# Side-chain replacements in a minibinder against a Sphingomonadaceae DUF6869 protein

The starting design is a 68-residue helical minibinder directed at a DUF6869 domain-containing protein from Sphingomonadaceae.

Target sequence: MDTSHEKIAADWIIYARSTRLSSDDEHERGWVLYELARSNPEVAWQVISKLVNSYAEADLFSDDETEAKAVLSNLAAGPFEELLAEHGPVFIERLEAAARQDRRLFWTLGCIWKNSMTDEIWSRVHAAAGRISR

Starting design: PPLPLTPEEREILEEVAEKAGFEVEGDELPDLDDVDEALQKLEDEEEMFRLKKLAVDVFIEHNSRANQ

The two are predicted to dock like this:
């Protein structure tokens, strides 16, 4: 299980770093995590958490352009918001608790779009998030 | 005043706008909520996922430049 989670996370990084003209292969790599956010949300949560934990706090809170910012902002405005849009009530308390304890998650939440979230879930995500320039 | 879109940013957003059904007005970054709503209405999830990345990358890059 951990090795498959590592593969899914690595594939997300390849996808998120791809340019405007991502290949079909790169698109398929990113699609795996997007689909998991809908169909297997506990695995998606674990992979999202692994990705957030892959980077140093300093890579997010500097002025520099970093891989961490590229990967985690796309993660937030992709599979992570999809997870919350589809399964928000299951994860919202867990998300709130984790954001208080991890500034990297706090940063990442600031990049989430509302998507189809209910107003209640969105309000709680917004309150848990750091206000990142976006 | 808002930072204008670059020609490349505008080209990307106009492609997304055409396919998702929103408007890009001149050099102005569209409202994120309008883009989000338009993308949600796409029936083809794989196309939505592809177009979403294009839009998200522009918003990230544009907002990064605006804060420099």
């Amino acid at each position: 299980m951990d090795t498959s989670h590592e593969k899914i996370a690595a594939d997300w990084i390849i996808y998120a770093r791809s340019t405007r003209l991502s290949s079909d292969d790169e698109h398929e790599r990113g699609w795996v995590l997007y689909e998991l956010a809908r169909s297997n949300p506990e695995v998606a949560w674990q992979v999202i958490s692994k990705l957030v934990n892959s980077y140093a706090e300093a890579d997010l809170f500097s002025d520099d352009e970093t891989e961490a910012k590229a990967v985690l902002s796309n993660l937030a405005a992709g599979p992570f918001e999809e997870l919350l849009a589809e399964h928000g009530p299951v994860f919202i308390e867990r998300l709130e608790a984790a954001a208080r304890q991890d500034r990297r998650l706090f940063w990442t939440l600031g990049c989430i779009w509302k998507n189809s979230m209910t107003d209640e879930i969105w309000s709680r995500v917004h309150a848990a998030a750091g206000r990142i320039s976006r | 005043p808002p930072l204008p879109l670059t020609p490349e940013e505008r080209e990307i957003l106009e492609e997304v706008a055409e396919k998702a059904g929103f408007e890009v007005e001149g050099d102005e970054l569209p409202d994120l909520d309008d883009v989000d709503e338009a993308l949600q209405k796409l029936e083809d999830e794989e196309e939505m996922f592809r177009l979403k990345k294009l839009a998200v990358d522009v918003f990230i890059e544009h907002n990064s430049r605006a804060n420099q």

The binder's third helix lies along the target's Tyr15, His27, Trp31, Tyr34, Asn74 and Ala77. Its second and third helices gather around target Trp113, while its first reaches target Arg20. Every structure and binding outcome described here is computed rather than measured.

Each trial modifies the template, meaning the best design so far, and is compared with it. Replacements always refer to the binder.

## 1. Q40M, K53S, V56A

With Q40M, K53S and V56A, computed binding goes down. Met40 cannot make Gln40's hydrogen bonds to the target backbone at Asn115 and Ser116. Ser53 exchanges backbone bonds at target Ala16 and Ser18 for bonds to Tyr15 and Asn74, and little Ala56 only grazes target Ala77 and Trp113. Any of these changes could contribute.

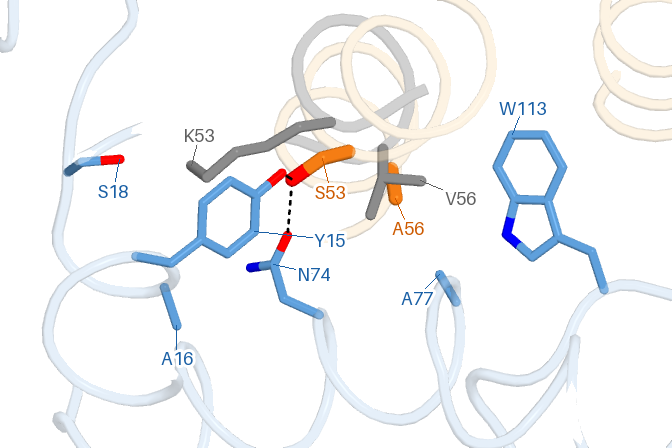
K53S and V56A near target Tyr15, Asn74 and Trp113, with old side chains gray, new ones orange and target residues blue. In every panel, a dashed line is a polar contact in that particular model; the description keeps to bonds found in a majority of the models.

## 2. R50I, I60V

The design carrying R50I and I60V is predicted to bind better and becomes the template. Ile50 keeps Arg50's contact with target His27 and adds Tyr15, which also gains a hydrogen bond to the backbone of binder Phe49. Val60 rests against target Ser73 as Ile60 did. A snugger fit at Tyr15 is plausible, although neither replacement is tested alone.

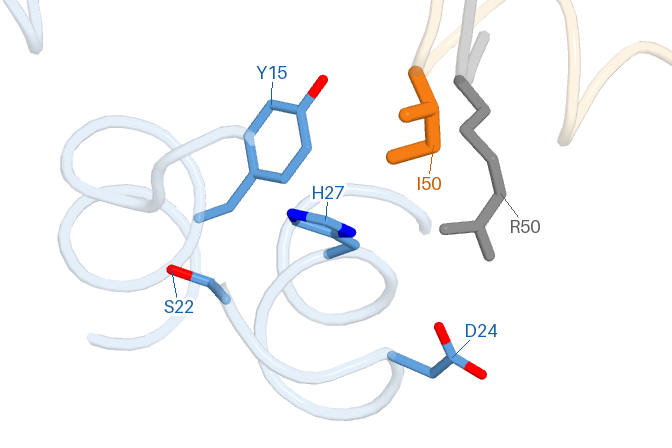
R50I beside target Tyr15, Asp24 and His27.

## 3. I12E, V56M

I12E and V56M lower computed binding. Glu12 loses Ile12's faint contact with target Arg20, and binder Glu11 loses its salt bridge there. Met56 extends beyond valine's reach to target Ser73 and Cys111, but the newly acquired Tyr15 contacts disappear. Broader packing at one position evidently need not improve the whole interface.

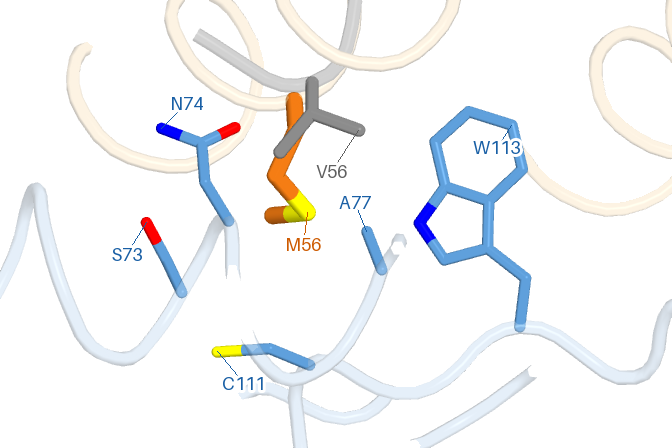
V56M among target Ser73, Ala77, Cys111 and Trp113.

## 4. L32K, S64L

After L32K and S64L, the binder is predicted to bind worse. Lys32 still lies against target Trp113, and Leu64 reaches target Lys69 where serine had no stable partner. Both replacements sit near positive target residues, which might disfavor the added lysine, but the visible loss is again the contacts of binder Phe49 and Ile50 with Tyr15.

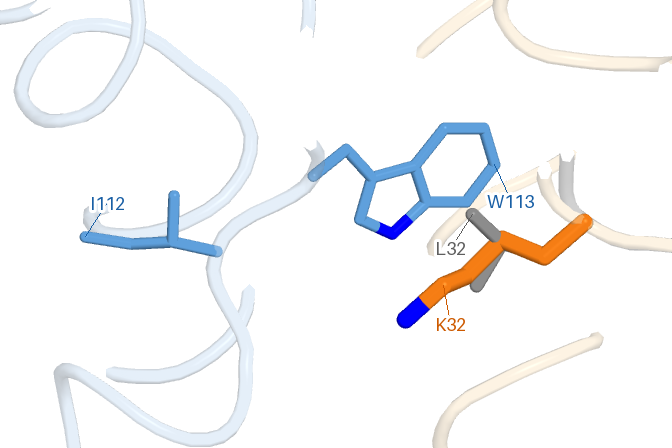
L32K next to target Ile112 and Trp113.

## 5. V35K, K52Y

V35K with K52Y sends computed binding sharply down. In the template, both original residues touch target Trp113, and Lys52 also bonds to the target's Ala77 backbone and pairs with Glu81. The variant has no reliable modelled placement, so its contacts cannot be read. Losing that charge pair or crowding the tryptophan could be responsible.

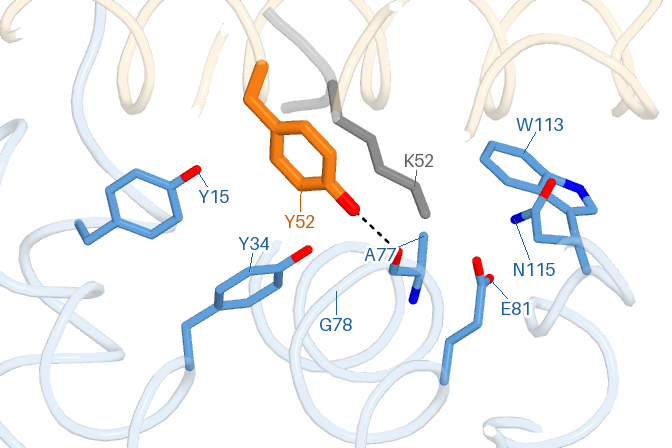
K52Y with target Ala77, Glu81 and Trp113.

## 6. K53R, D57S

The combination of K53R and D57S is predicted to bind much worse. Arg53 keeps the positive charge and the backbone bond to target Ser18, but shifts its other bond from Ala16 to Tyr15. Ser57 gives up aspartate's hydrogen bond to target Asn74 and touches Thr19. Binder Glu11 also parts from target Arg20. The broad guanidinium group may fit poorly where lysine's compact tip sat.

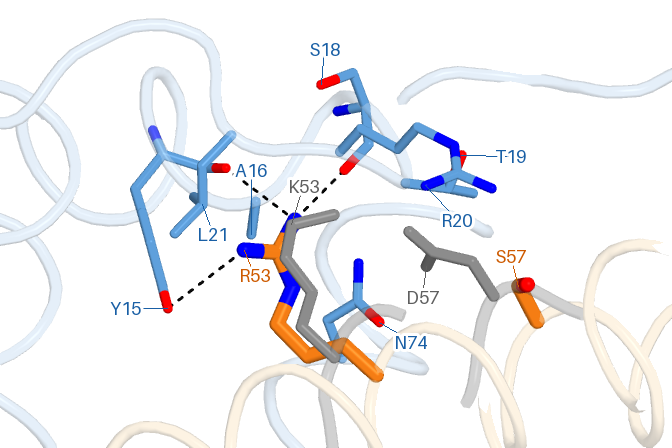
K53R and D57S near target Tyr15, Ala16, Ser18, Thr19 and Asn74.

## 7. L32E, K52T

Computed binding falls with L32E and K52T. Glu32 replaces leucine's packing with a hydrogen bond to target Trp113 and a salt bridge to Arg134. Short, neutral Thr52 loses the bonds to target Glu81 and the Ala77 backbone, and hardly reaches Trp113. The new charge pair apparently does not compensate.

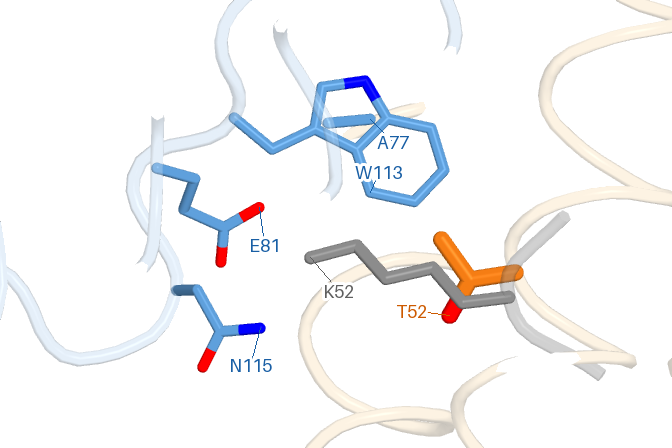
K52T facing target Ala77, Glu81 and Trp113.

## 8. F49A, H62Y

F49A and H62Y raise computed binding, and both enter the template. Ala49 loses phenylalanine's contact with target Trp31 but retains Tyr34 and the backbone bond to Tyr15. Neither histidine nor tyrosine at binder position 62 has a lasting target contact. The contacts do not explain the gain, though a smaller residue 49 might let the helix settle more comfortably.

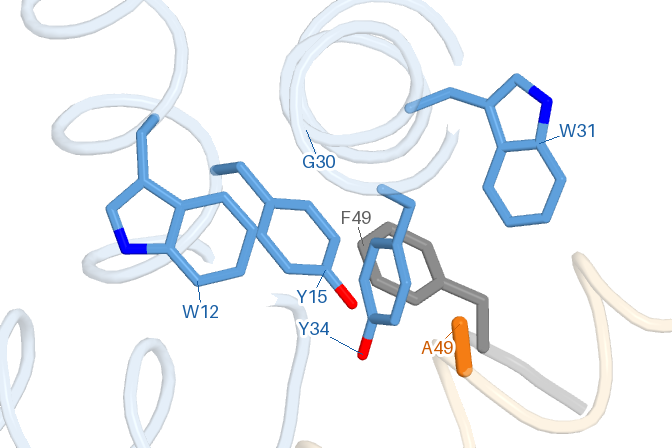
F49A among target Tyr15, Trp31 and Tyr34.

## 9. L29F, E61K

With L29F and E61K, the design is predicted to bind worse. Binder loop position 29 stays off the interface. Lys61 newly touches target Glu65, but without a salt bridge. Meanwhile, binder Phe59 moves from target Trp113 to Ile132, which may weaken the packing around the tryptophan.

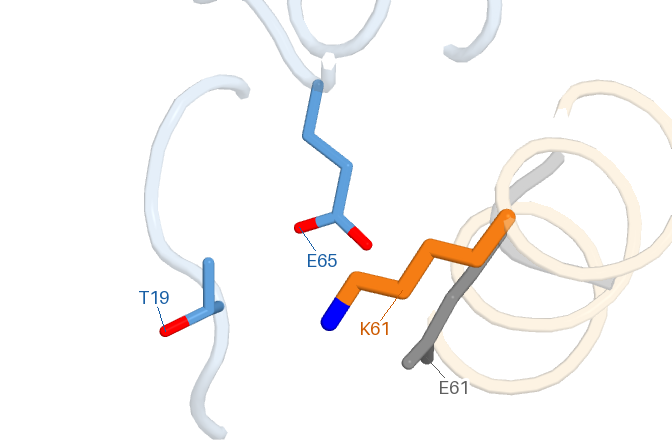
E61K near target Thr19 and Glu65.

## 10. D36L, N63S

D36L and N63S bring computed binding down. Leu36 removes a negative charge near target Glu81 and still touches Trp113, but forfeits the hydrogen bond to the Asn115 backbone. Ser63 likewise loses asparagine's bond to the target's Ser133 backbone, and binder Val35 and Phe59 leave Trp113. These losses seem to outweigh any relief from repulsion.

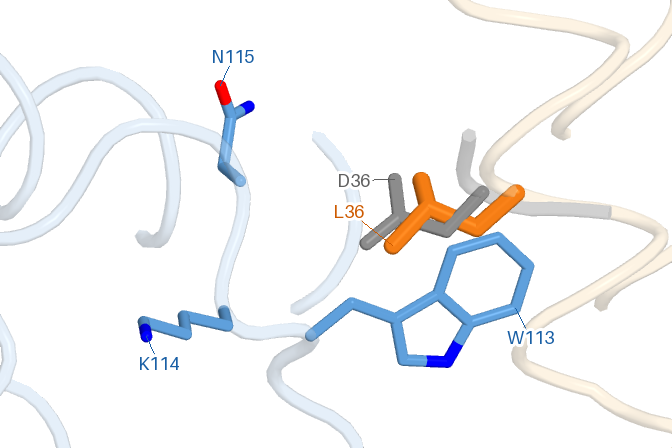
D36L beside target Trp113, Lys114 and Asn115.

## 11. E46H, I50K, D57S

E46H, I50K and D57S leave computed binding about level, so the template stays. His46 adds a hydrogen bond to target His27, and Lys50 a salt bridge to Asp24, while Ser57 again trades Asn74 for Thr19. Gains and losses may cancel. Because D57S is tolerated here, K53R becomes the likelier cause in trial 6, although the backgrounds differ.

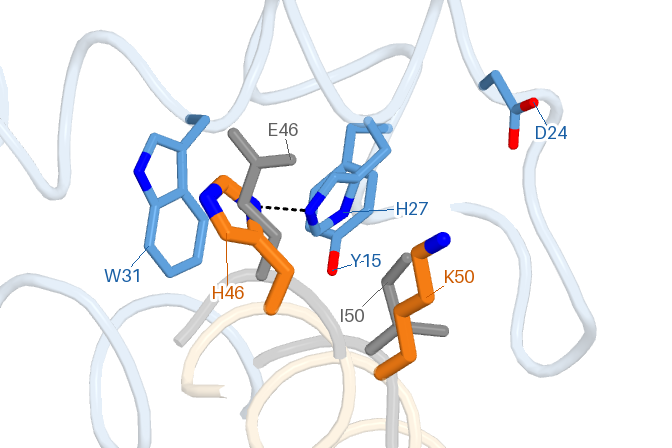
I50K and E46H near target Asp24, His27 and Trp31.

## 12. D36F, K52L

Under D36F and K52L, computed binding drops steeply. Phe36 touches target Trp113 and Asn115 but loses the backbone bond, and Leu52 can supply neither of lysine's polar interactions. Binder Val35, Val56 and Phe59 all lose contact with Trp113. This suggests that the polar residues help hold the nonpolar cluster in place.

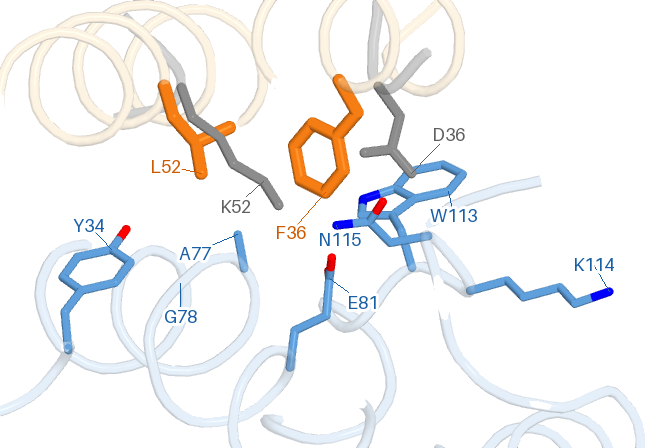
D36F and K52L around target Ala77, Glu81, Trp113 and Asn115.

## 13. K53T, D57V

The variant with K53T and D57V is predicted to bind far worse. Thr53 touches target Thr19 and Asn74 but no longer bonds to the Ala16 and Ser18 backbone, and Val57 cannot hydrogen-bond to Asn74. Binder Glu11 and Ala49 also lose their bonds to the target. Both new residues branch at the beta carbon, which may additionally destabilize the helix.

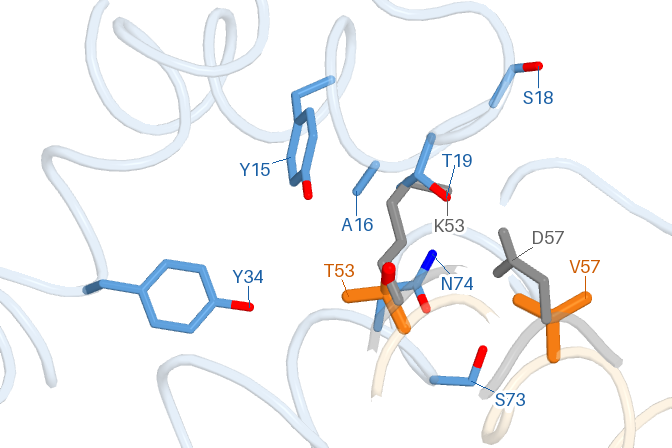
K53T and D57V near target Ala16, Ser18, Thr19 and Asn74.

## 14. L32M, F59L

Computed binding is essentially unchanged by L32M and F59L, and neither is kept. Met32 retains target Trp113 and adds Arg134, while Leu59 shifts from Trp113 to Arg134. Binder Asp33 gains a salt bridge to that arginine. This edge of the interface appears to accept different nonpolar shapes.

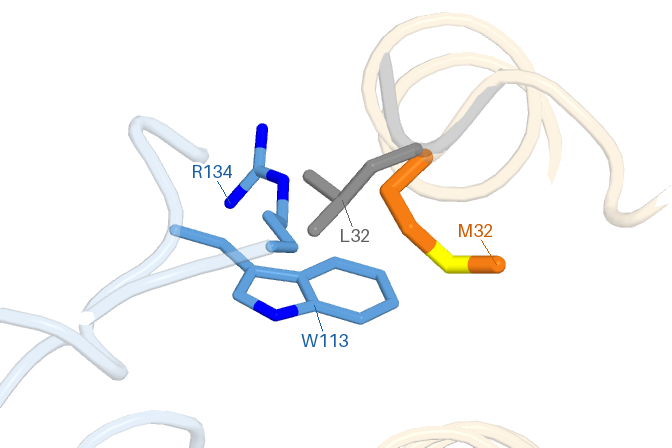
L32M with target Trp113 and Arg134.

## 15. L32I, E46H, S64T

With L32I, E46H and S64T, computed binding goes up, and all three join the template. Ile32 extends leucine's packing from target Trp113 to Arg134. His46 keeps Glu46's contact with target Trp31 and adds hydrogen bonds to it and Glu28, plausibly suiting this acidic neighborhood better. Thr64 merely brushes target Asp63, Asp64, Glu65 and Lys69. The credit cannot be divided, and E46H brought no net gain with its partners in trial 11.

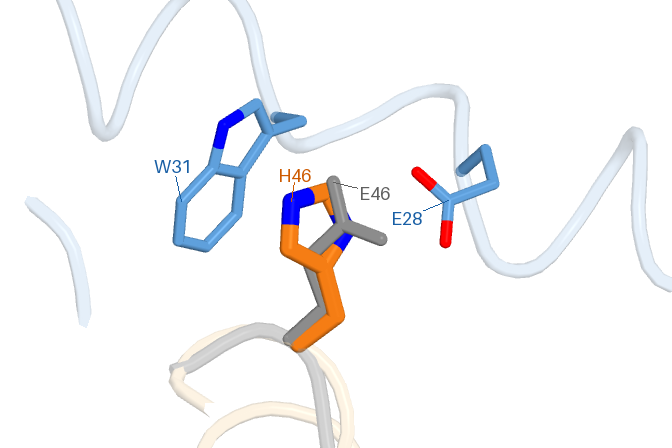
E46H beside target Glu28 and Trp31.

## 16. I32Q, Q40R, A49G

The replacements I32Q, Q40R and A49G give a design predicted to bind worse. Gln32 keeps target Trp113 but loses Arg134. Arg40 touches target Asn115 and Ser116 without glutamine's backbone bond. Gly49 retains the bond to target Tyr15 but loses Tyr34, and its flexibility may loosen the helix.

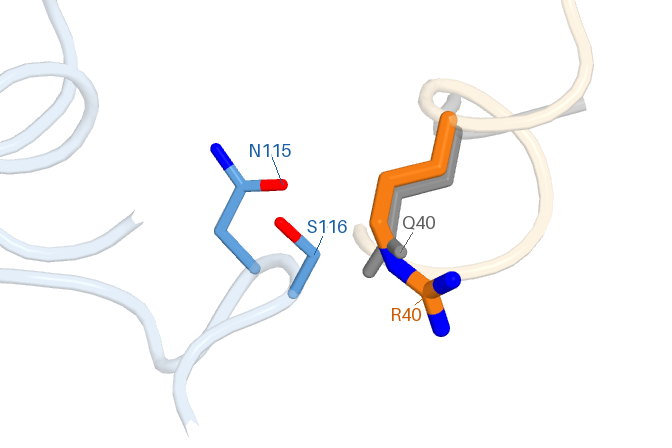
Q40R next to target Asn115 and Ser116.

## 17. I50R, V56R, E61R

I50R, V56R and E61R make little difference to computed binding, and the template is retained. Arg50 pairs with target Asp24, Arg56 exchanges Trp113 packing for backbone bonds to target Cys111 and Arg134, and Arg61 turns repulsion from target Glu65 into a salt bridge. These gains may be offset as binder His46 loses its bonds to Glu28 and Trp31, and binder Glu11 its bridge to Arg20.

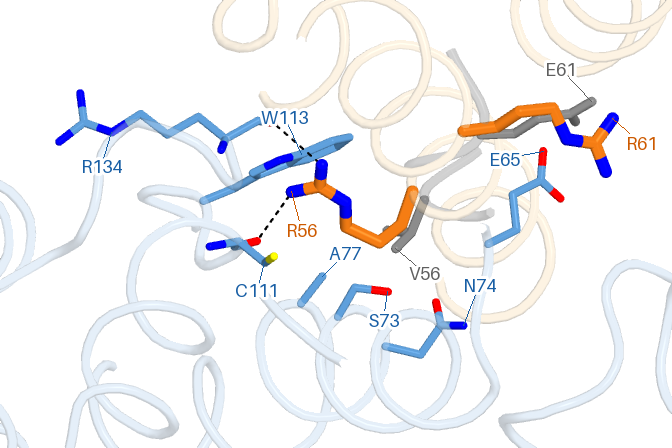
V56R and E61R with target Glu65, Cys111, Trp113 and Arg134.

## 18. E45Y, K52I, D57Y

E45Y, K52I and D57Y cause a large fall in computed binding. Tyr45 stays against target Trp31 but loses the salt bridge to Arg38. Ile52 retains only packing with target Ala77, and Tyr57 hydrogen-bonds to target Glu65 instead of Asn74. The lost charge pairs at target Arg38 and Glu81 probably contribute.

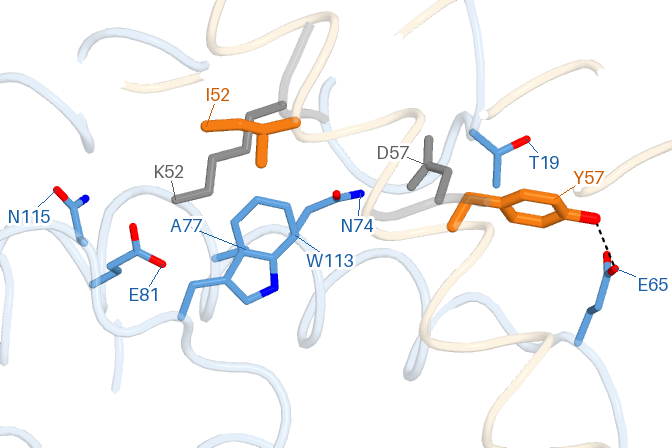
K52I and D57Y near target Glu65, Asn74, Ala77 and Glu81.

## The final design and what the target favors

The best design comes from trial 15 and carries L32I, E46H, F49A, R50I, I60V, H62Y and S64T. It has a confidently modelled interface and is predicted to bind far better than the starting design.

Final design: PPLPLTPEEREILEEVAEKAGFEVEGDELPDIDDVDEALQKLEDEHEMAILKKLAVDVFVEYNTRANQ

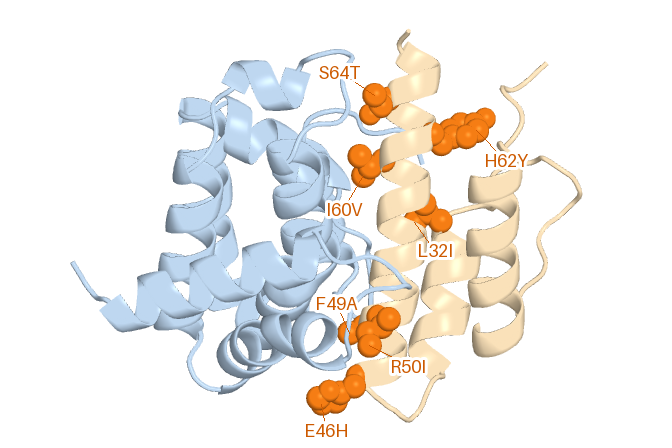
The final complex, with the target pale blue, the binder pale orange and side chains that differ from the start as orange spheres.

The predictions favor lysine at binder positions 52 and 53, the first reaching target Glu81 and the Ala77 backbone, the second the Ala16 and Ser18 backbone. Every variant replacing either is predicted to bind worse, although each carries other replacements too. Around target Trp113, the models favor nonpolar residues at binder positions 32, 35, 56 and 59, supported by hydrogen bonds from Asp36 and Gln40 to the target's Asn115 backbone.

Along the target's Tyr15, Trp31 and Tyr34, the favored combination is His46, small Ala49 and Ile50, with binder Glu45 paired to target Arg38. Binder Asp57 bonds to target Asn74, but serine can be tolerated there. The predictions argue against exchanging the polar anchors for hydrophobic side chains, shrinking position 49 to glycine, or counting on extra peripheral salt bridges to improve binding.